The target is a polymerase beta nucleotidyltransferase domain-containing protein from the PVC group.

Target sequence: MSVNLDKLPQAVEALVRLGARRVILFGSAAECPEKANDIDLAVEGIPDSRILDADVELMKILECPFDLVSRDMSPRFYDIVRDYGRVLHG

Starting nanobody, numbered sequentially along the chain: QVQLQESGGGLVQAGGSLKLSCTASGLISSISYMGWFRQIARKKREFVASINTIDGSTNYLDSVKGRFIISRDDAKNTLYLQMNSLKPEDTAVYYCAAVTREPTDDGYRSRMYWGQGTQVTVSS

The predicted pose of the binder on its target:
Amino acid sequence: MSVNLDKLPQAVEALVRLGARRVILFGSAAECPEKANDIDLAVEGIPDSRILDADVELMKILECPFDLVSRDMSPRFYDIVRDYGRVLHG
Amino acid sequence: QVQLQESGGGLVQAGGSLKLSCTASGLISSISYMGWFRQIARKKREFVASINTIDGSTNYLDSVKGRFIISRDDAKNTLYLQMNSLKPEDTAVYYCAAVTREPTDDGYRSRMYWGQGTQVTVSS
């Protein structure tokens, strides 16, 4: 299943409404969109209590498989992704 | 990993009903949301319904609200979609989806999984 990046701006907007100060695209969608099977996103600023809301919004908007990493939930993994990912917001 | 297996699709006349099932296996304790999407021929997949597996709250696509009911049997790890008052416009491949909250070395990440789909055809 190939991914559709047309909804990515909409997804970023939803994450920002939930508190995201930074949104990073990483993984294959950032490096080679034509071959990507999912959309990998990392965020900072969304509190833990709202991560499930972010999951639901991404599920509704992206219409494809996704991974979501939060700095608050996985700070070391987030720092790695921030060094290599493509900043979409912040 | 989570595996999802849909069943219950078929051919039904307009105004009829069908009940879809989706059985989850694998790392099922990490599932935080389950839902249904559909793909109408030559169109993108669209969200149909979701359920939060922790608090039971639900969301629906406006056009199916009142006609479709999402539910879950925790003991069977099975998600259902009761589809009533079916219309030809509901004809689609229906996909089960799950979002997990999976552990990492220092926290958690969200990951989404899909089933293979089940065809629903509503004749006029």
């Amino acid at each position: 299943m190939s991914v559709n990046l047309d909804k990515l701006p909409q997804a970023v907007e939803a994450l920002v409404r939930l508190g995201a100060r930074r949104v990073i695209l990483f993984g294959s969608a950032a490096e080679c969109p034509e071959k990507a099977n999912d959309i990998d996103l990392a965020v900072e600023g969304i509190p833990d209590s709202r991560i499930l809301d972010a999951d639901v919004e991404l599920m509704k908007i992206l219409e494809c498989p996704f991974d979501l990493v939060s700095r608050d939930m996985s700070p070391r993994f987030y720092d790695i992704v921030r060094d290599y990912g493509r900043v979409l917001h912040g | 990993q989570v595996q999802l297996q849909e069943s219950g699709g078929g051919l039904v006349q307009a105004g009829g009903s069908l009940k879809l099932s989706c059985t989850a296996s694998g790392l099922i304790s990490s599932i935080s949301y389950m839902g249904w999407f559909r793909q109408i021929a030559r169109k993108k997949r669209e969200f149909v319904a979701s359920i939060n597996t922790i608090d039971g709250s639900t969301n629906y696509l406006d056009s199916v609200k009142g006609r479709f009911i999402i539910s879950r049997d925790d003991a069977k790890n099975t998600l259902y979609l009761q589809m009533n008052s079916l219309k030809p416009e509901d004809t689609a491949v229906y996909y089960c989806a799950a979002v997990t909250r999976e552990p990492t070395d220092d926290g958690y990440r969200s990951r989404m999984y899909w089933g293979q789909g089940t065809q629903v055809t509503v004749s006029s």

All structures and binding outcomes here are computed predictions, and none has been measured.

## Trial 1: Val99 and Tyr108

Q: In the binder's CDR3, Val99 rests against target Asp55, Met59 and Phe66, while Tyr108 hydrogen-bonds through its backbone to target Met73 and Ser74. How do Val99 to Gln and Tyr108 to Arg together affect affinity?

A: Predicted affinity decreases, and the starting design remains the running best. The variant cannot be placed reliably on the target, so its contacts are unknown, and neither substitution can be singled out.

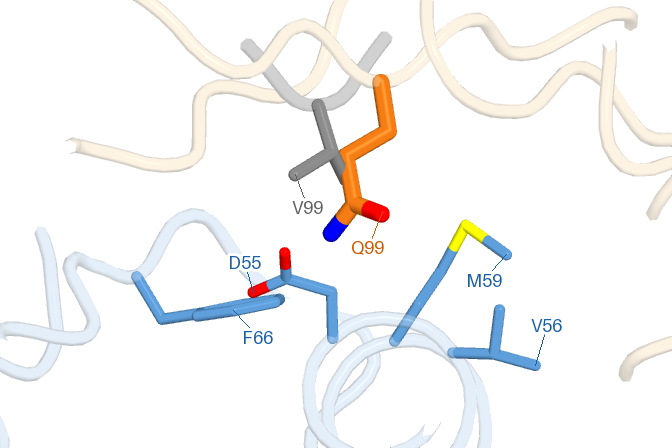
Val99 to Gln beside target Asp55, Val56, Met59 and Phe66, with the old side chain gray, the new one orange and target residues blue. Here and below, any dashes link polar atoms that lie close in one sampled model; the text counts only contacts that most of the models share.

## Trial 2: Val99

Q: Does Val99 to Phe, at that same contact with target Asp55, Met59 and Phe66, make the nanobody bind better?

A: No, it is predicted to bind worse and is dropped. No dependable binding geometry emerges. Phenylalanine keeps the hydrophobic character, but its ring may be too large for the space.

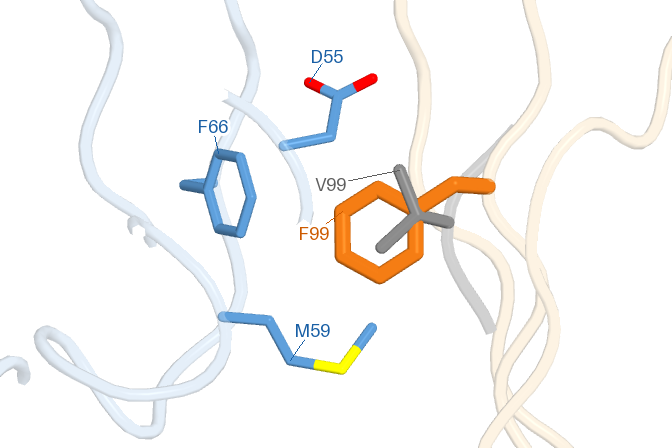
Val99 to Phe with target Asp55, Met59 and Phe66.

## Trial 3: Asp106 and Arg109

Q: In CDR3, Asp106 touches target Ser74 and Arg76 and hydrogen-bonds to the latter's backbone, while Arg109 forms a salt bridge with target Asp67. Do Asp106 to Lys and Arg109 to Gln strengthen binding?

A: No, predicted binding gets weaker, and neither is kept. The arrangement of the complex is uncertain. Lysine would bring positive charge near target Arg76 and glutamine cannot form the salt bridge, so either could contribute.

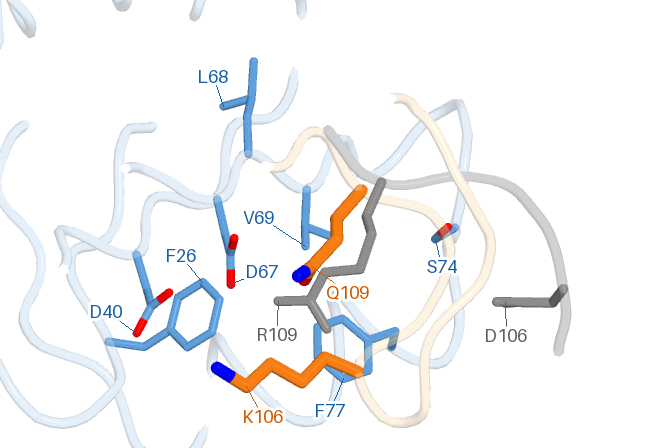
Asp106 to Lys and Arg109 to Gln, overlaid on the earlier pose, with target residues including Asp67, Val69, Ser74 and Phe77.

## Trial 4: Asp106

Q: Binder Asp106 meets target Ser74 and Arg76 where a target loop turns into a helix. What is expected of Asp106 to Pro relative to the running best?

A: Binding is likely impaired, so aspartate stays. The modelled position is not trustworthy, but proline's side chain cannot hydrogen-bond to the target backbone, and its ring may distort CDR3.

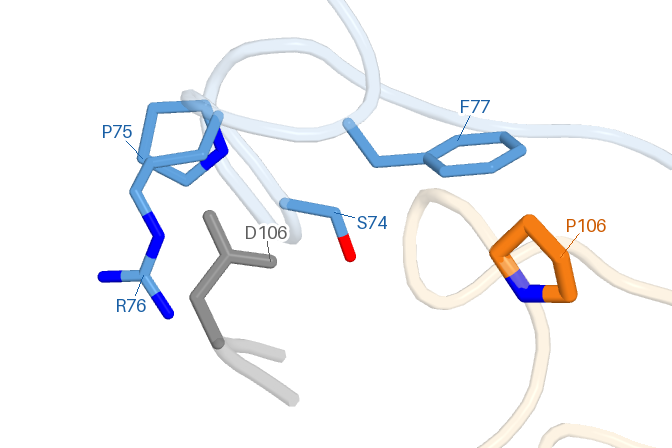
Asp106 to Pro, overlaid on the earlier pose, with target Ser74, Pro75, Arg76 and Phe77.

## Trial 5: Val99

Q: Binder Val99 lies against target Asp55, Met59 and Phe66. Is Val99 to Ala a good or bad idea for binding?

A: Predicted binding drops, and the substitution is discarded. The complex is again poorly defined. With both a larger and a smaller hydrophobic residue faring worse, valine's size and shape seem to matter.

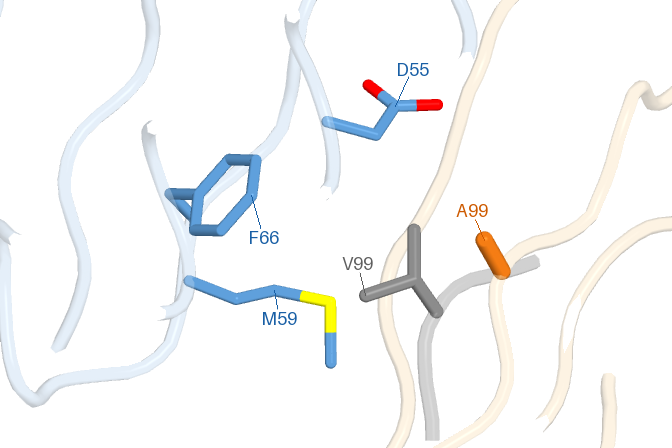
Val99 to Ala with target Asp55, Met59 and Phe66.

## Trial 6: Asn52 and Ser110

Q: Binder Asn52, in CDR2, only grazes target Leu52. Ser110, in CDR3, hydrogen-bonds to target Asp55 and lies against target Leu68, pairing with it backbone to backbone. Is binding enhanced by Asn52 to Leu with Ser110 to Gln?

A: No, it is predicted to be diminished, and both are left behind. There is no reliable structure to inspect. Glutamine may be too long for serine's place, though the leucine could also be responsible.

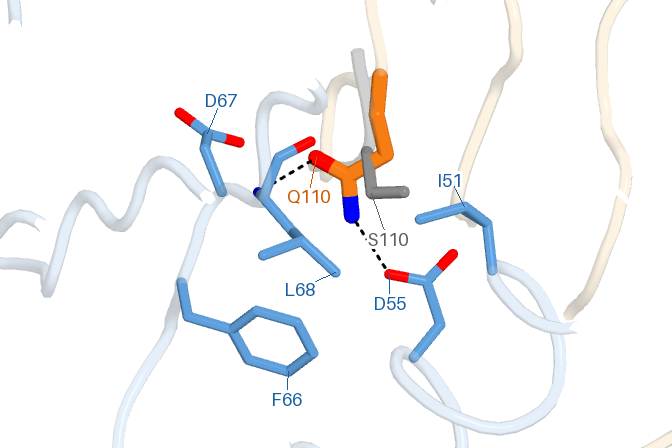
Ser110 to Gln with target Ile51, Asp55, Phe66, Asp67 and Leu68.

## Trial 7: Asp105

Q: Asp105, in CDR3, makes only glancing contact with target Arg76. What does Asp105 to Asn do to affinity?

A: Computed affinity decreases, so the starting design still stands. The variant's placement is uncertain, and so faint a contact hardly explains the result. Losing a negative charge near the target arginine is one possible cause.

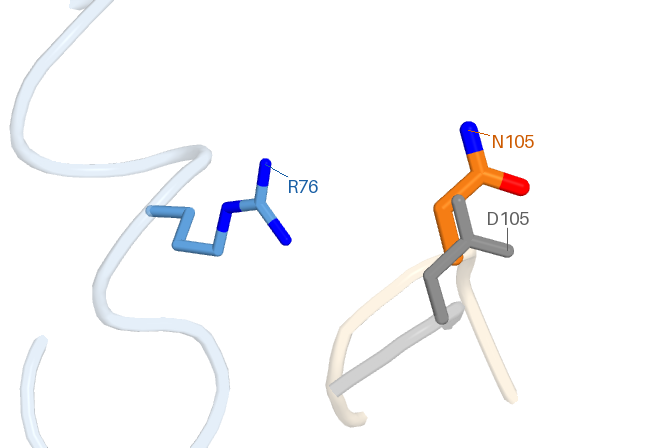
Asp105 to Asn with target Arg76.

## Trial 8: Arg109

Q: Binder Arg109 lies against Asp67 on the target's strand and forms a salt bridge with it. Does Arg109 to Tyr make the nanobody bind better?

A: Yes, predicted binding goes up sharply, and this becomes the running best. Tyr109 still touches target Asp67 and also reaches Val69 and Phe77. Covering these hydrophobic side chains with an aromatic ring probably outweighs the lost salt bridge, especially as binder Arg111 already pairs with Asp67 in the starting design.

Nearby, binder Asp106 gains a hydrogen bond to target Ser74 as Tyr108 loses its own. Framework Lys44 now touches target Glu63 but also approaches the like-charged target Lys7.

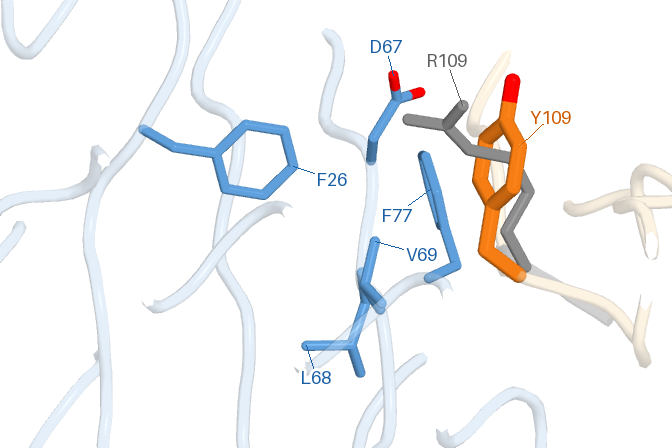
Arg109 to Tyr with target Phe26, Asp67, Leu68, Val69 and Phe77.

## Trial 9: Ser110

Q: Binder Ser110 hydrogen-bonds to target Asp55 and pairs with the backbone of target Leu68. Does Ser110 to Met strengthen binding?

A: No, predicted binding gets much weaker, so serine stays. Methionine preserves the backbone pairing and touches Asp55, but the hydrogen bond to that residue is gone. A small hydroxyl group probably suits this spot better than a long nonpolar chain against a carboxylate.

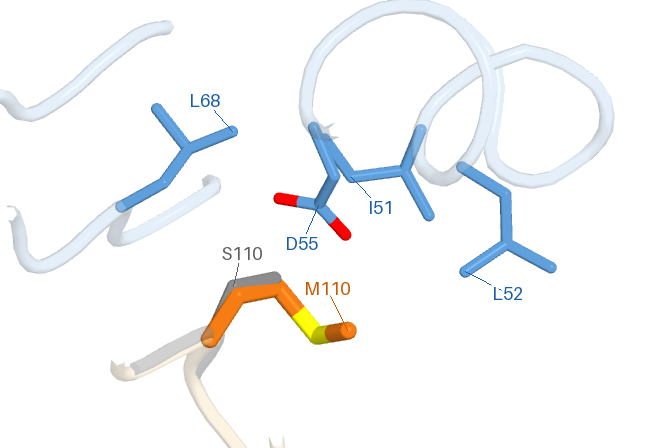
Ser110 to Met with target Ile51, Leu52, Asp55 and Leu68.

## Trial 10: Tyr109

Q: Binder Tyr109 covers target Asp67, Val69 and Phe77. How is Tyr109 to Trp expected to compare with the running best?

A: Binding is likely to be greatly impaired, and tyrosine is retained. The prediction settles on no clear complex. Being aromatic is apparently not enough, and the wider double ring may not fit.

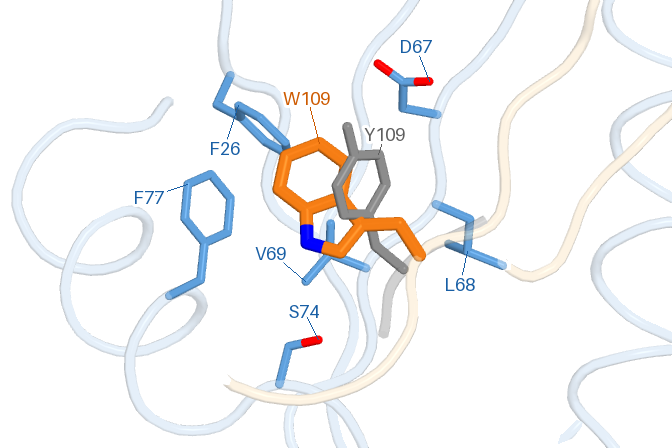
Tyr109 to Trp with target residues including Asp67, Val69 and Phe77.

## Trial 11: Thr104 and Tyr109

Q: In CDR3, Thr104 hydrogen-bonds to target Ser74 and touches target Phe77, while Tyr109 contacts target Asp67, Val69 and Phe77. Are Thr104 to Ser and Tyr109 to Gln a good or bad idea together?

A: Predicted binding drops steeply, and neither is carried forward. Ser104 only brushes Ser74, and Gln109 keeps just the Val69 contact. A hydrogen bond to Ser74 returns at binder Tyr108 and disappears at Asp106. Both substituted positions lose touch with Phe77, which may explain the decline, but their shares cannot be separated.

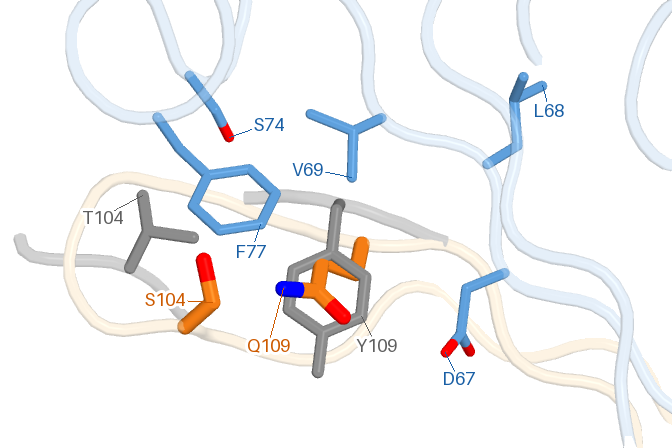
Tyr109 to Gln and Thr104 to Ser with target Asp67, Leu68, Val69, Ser74 and Phe77.

## Trial 12: Ser110

Q: Binder Ser110 bridges Asp55 on the target's helix and Leu68 on its strand. Is binding enhanced by Ser110 to Arg?

A: No, it is predicted to be greatly diminished, and the running best is unchanged. Arginine could in principle pair with Asp55, yet no credible binding mode appears. Glutamine, methionine and arginine are all much longer than serine, which suggests that room is limited.

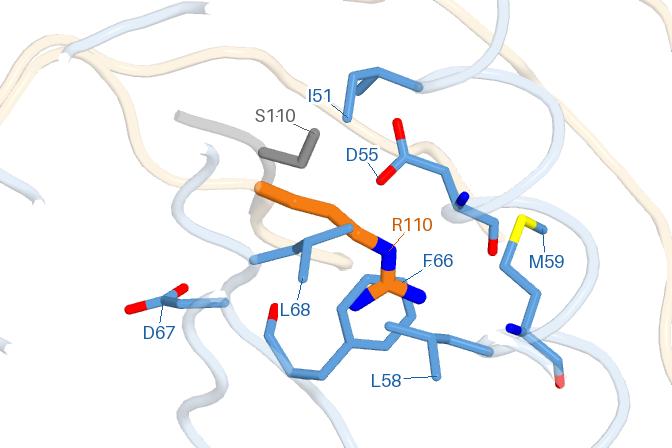
Ser110 to Arg, overlaid on the earlier pose, with target residues including Asp55, Met59, Phe66 and Leu68.

## Trial 13: Val99

Q: In the running best, binder Val99 contacts target Asp55 and Met59. What effect does Val99 to Gln have on its own?

A: Predicted affinity decreases markedly, so valine stays. The new contacts cannot be determined, but glutamine is now unfavorable without the accompanying Tyr108 to Arg. Together with the phenylalanine and alanine results, this points to a need for a compact, branched hydrophobic residue.

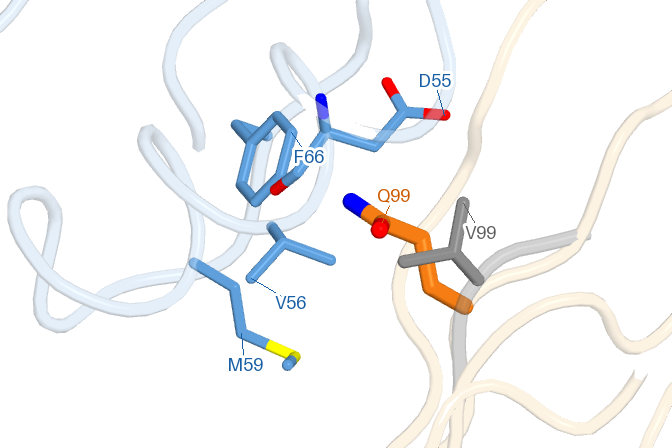
Val99 to Gln with target Asp55, Val56, Met59 and Phe66.

## Trial 14: Asp106

Q: Binder Asp106 now touches and hydrogen-bonds to both target Ser74 and Arg76, the latter through the target backbone. Does Asp106 to Tyr make the nanobody bind better?

A: No, it is predicted to bind far worse and is dropped. Its position on the target is unresolved. Like lysine and proline, tyrosine lacks the short carboxylate that probably suits the exposed backbone at the start of this target helix.

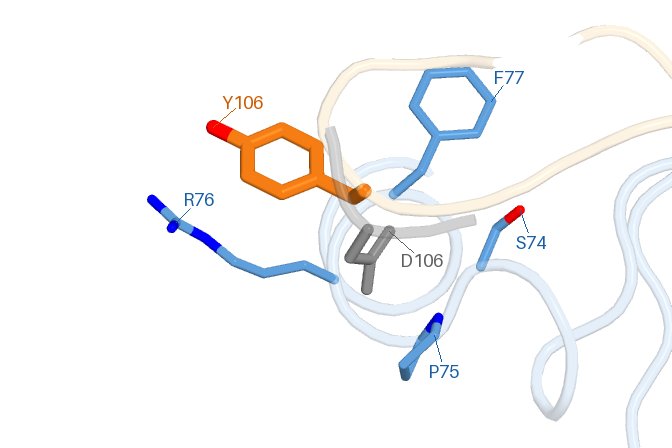
Asp106 to Tyr with target Ser74, Pro75, Arg76 and Phe77.

## Trial 15: Ser50

Q: Ser50, in CDR2, has no consistent contact with the target. Does Ser50 to Gly strengthen binding?

A: Yes, it is predicted to strengthen binding, and Gly50 joins Tyr109 in the running best. Glycine makes no lasting target contact either, so contacts do not explain the gain. An indirect effect on neighboring binder residues is possible.

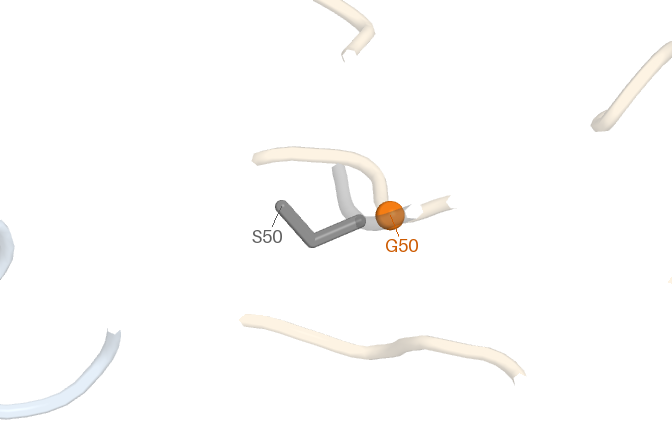
Ser50 to Gly, with no target residue close enough to be drawn.

## Trial 16: Ala97 and Tyr108

Q: At the base of CDR3, Ala97 just reaches target Met59. Further along, Tyr108 touches target Met73 and pairs with its backbone. What is expected of Ala97 to Val with Tyr108 to Trp relative to the running best?

A: Binding is likely improved, and both are kept. Val97 sits against Met59, while Trp108 preserves the Met73 contacts and extends to target Ile51. Elsewhere, binder Phe47, Arg111 and Trp114 gain contact with target Met59, Asp67 and Met1, respectively, while Val99 leaves Met59 and Thr104 leaves Phe77. Fuller hydrophobic packing is a plausible cause, although neither substitution is tested alone.

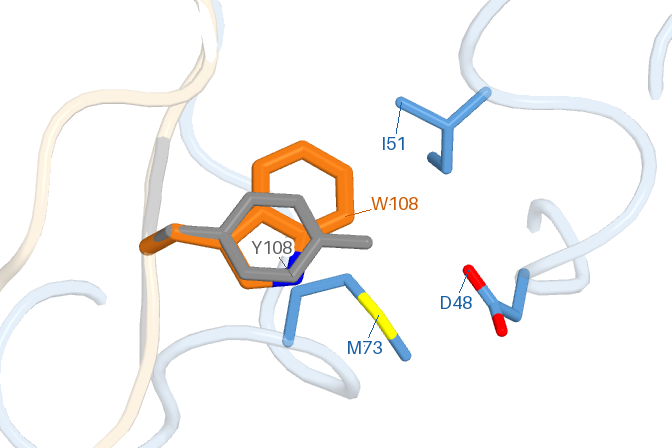
Tyr108 to Trp with target Asp48, Ile51 and Met73.

## The resulting design

The overall best carries Ser50 to Gly, Ala97 to Val, Tyr108 to Trp and Arg109 to Tyr. It is predicted to bind far better than the starting design, with a confidently modelled interface.

Final sequence: QVQLQESGGGLVQAGGSLKLSCTASGLISSISYMGWFRQIARKKREFVAGINTIDGSTNYLDSVKGRFIISRDDAKNTLYLQMNSLKPEDTAVYYCVAVTREPTDDGWYSRMYWGQGTQVTVSS

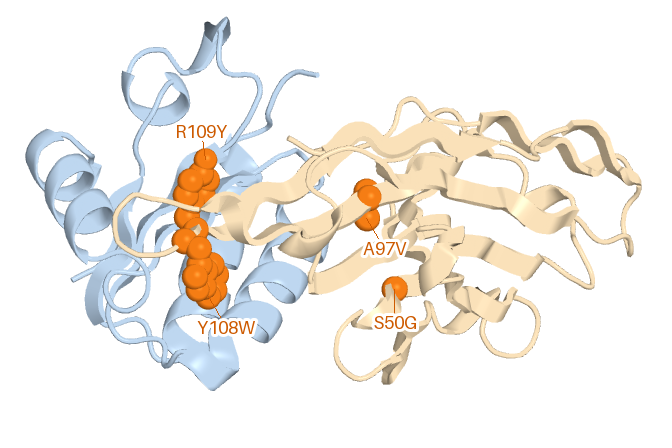
The whole final complex, with the target pale blue, the binder pale orange and side chains that differ from the start as orange spheres.

## What the target wants from a binder

The predictions favor a CDR3 that lies along the target's strand, with binder Ser110 and Met112 pairing backbone to backbone with target Leu68 and Phe66. Along this stretch they favor tyrosine at 109 over target Val69 and Phe77, and a small serine at 110 to hydrogen-bond with target Asp55. Binder Arg111, never varied, supplies the salt bridge to target Asp67.

Around target Ser74 and Arg76, they favor keeping the binder's Asp105 and Asp106, with Thr104 also hydrogen-bonding to Ser74. Valine is preferred at binder position 99, beside target Asp55. Target Met59 is surrounded by binder Tyr33, Phe37, Phe47, Val97 and Met112, while framework Trp114 covers the target loop from Glu63 to Pro65. Val97 and Trp108, which reaches target Ile51 and Met73, are supported only as a pair, and Gly50 is favored for reasons that remain unclear.

The predictions argue against long side chains at binder position 110, tryptophan at 109, alanine, phenylalanine or glutamine at 99, and giving up either aspartate at 105 or 106. Extra bulk appears useful only where it can reach hydrophobic target surface without crowding the hydrogen bonds that position CDR3.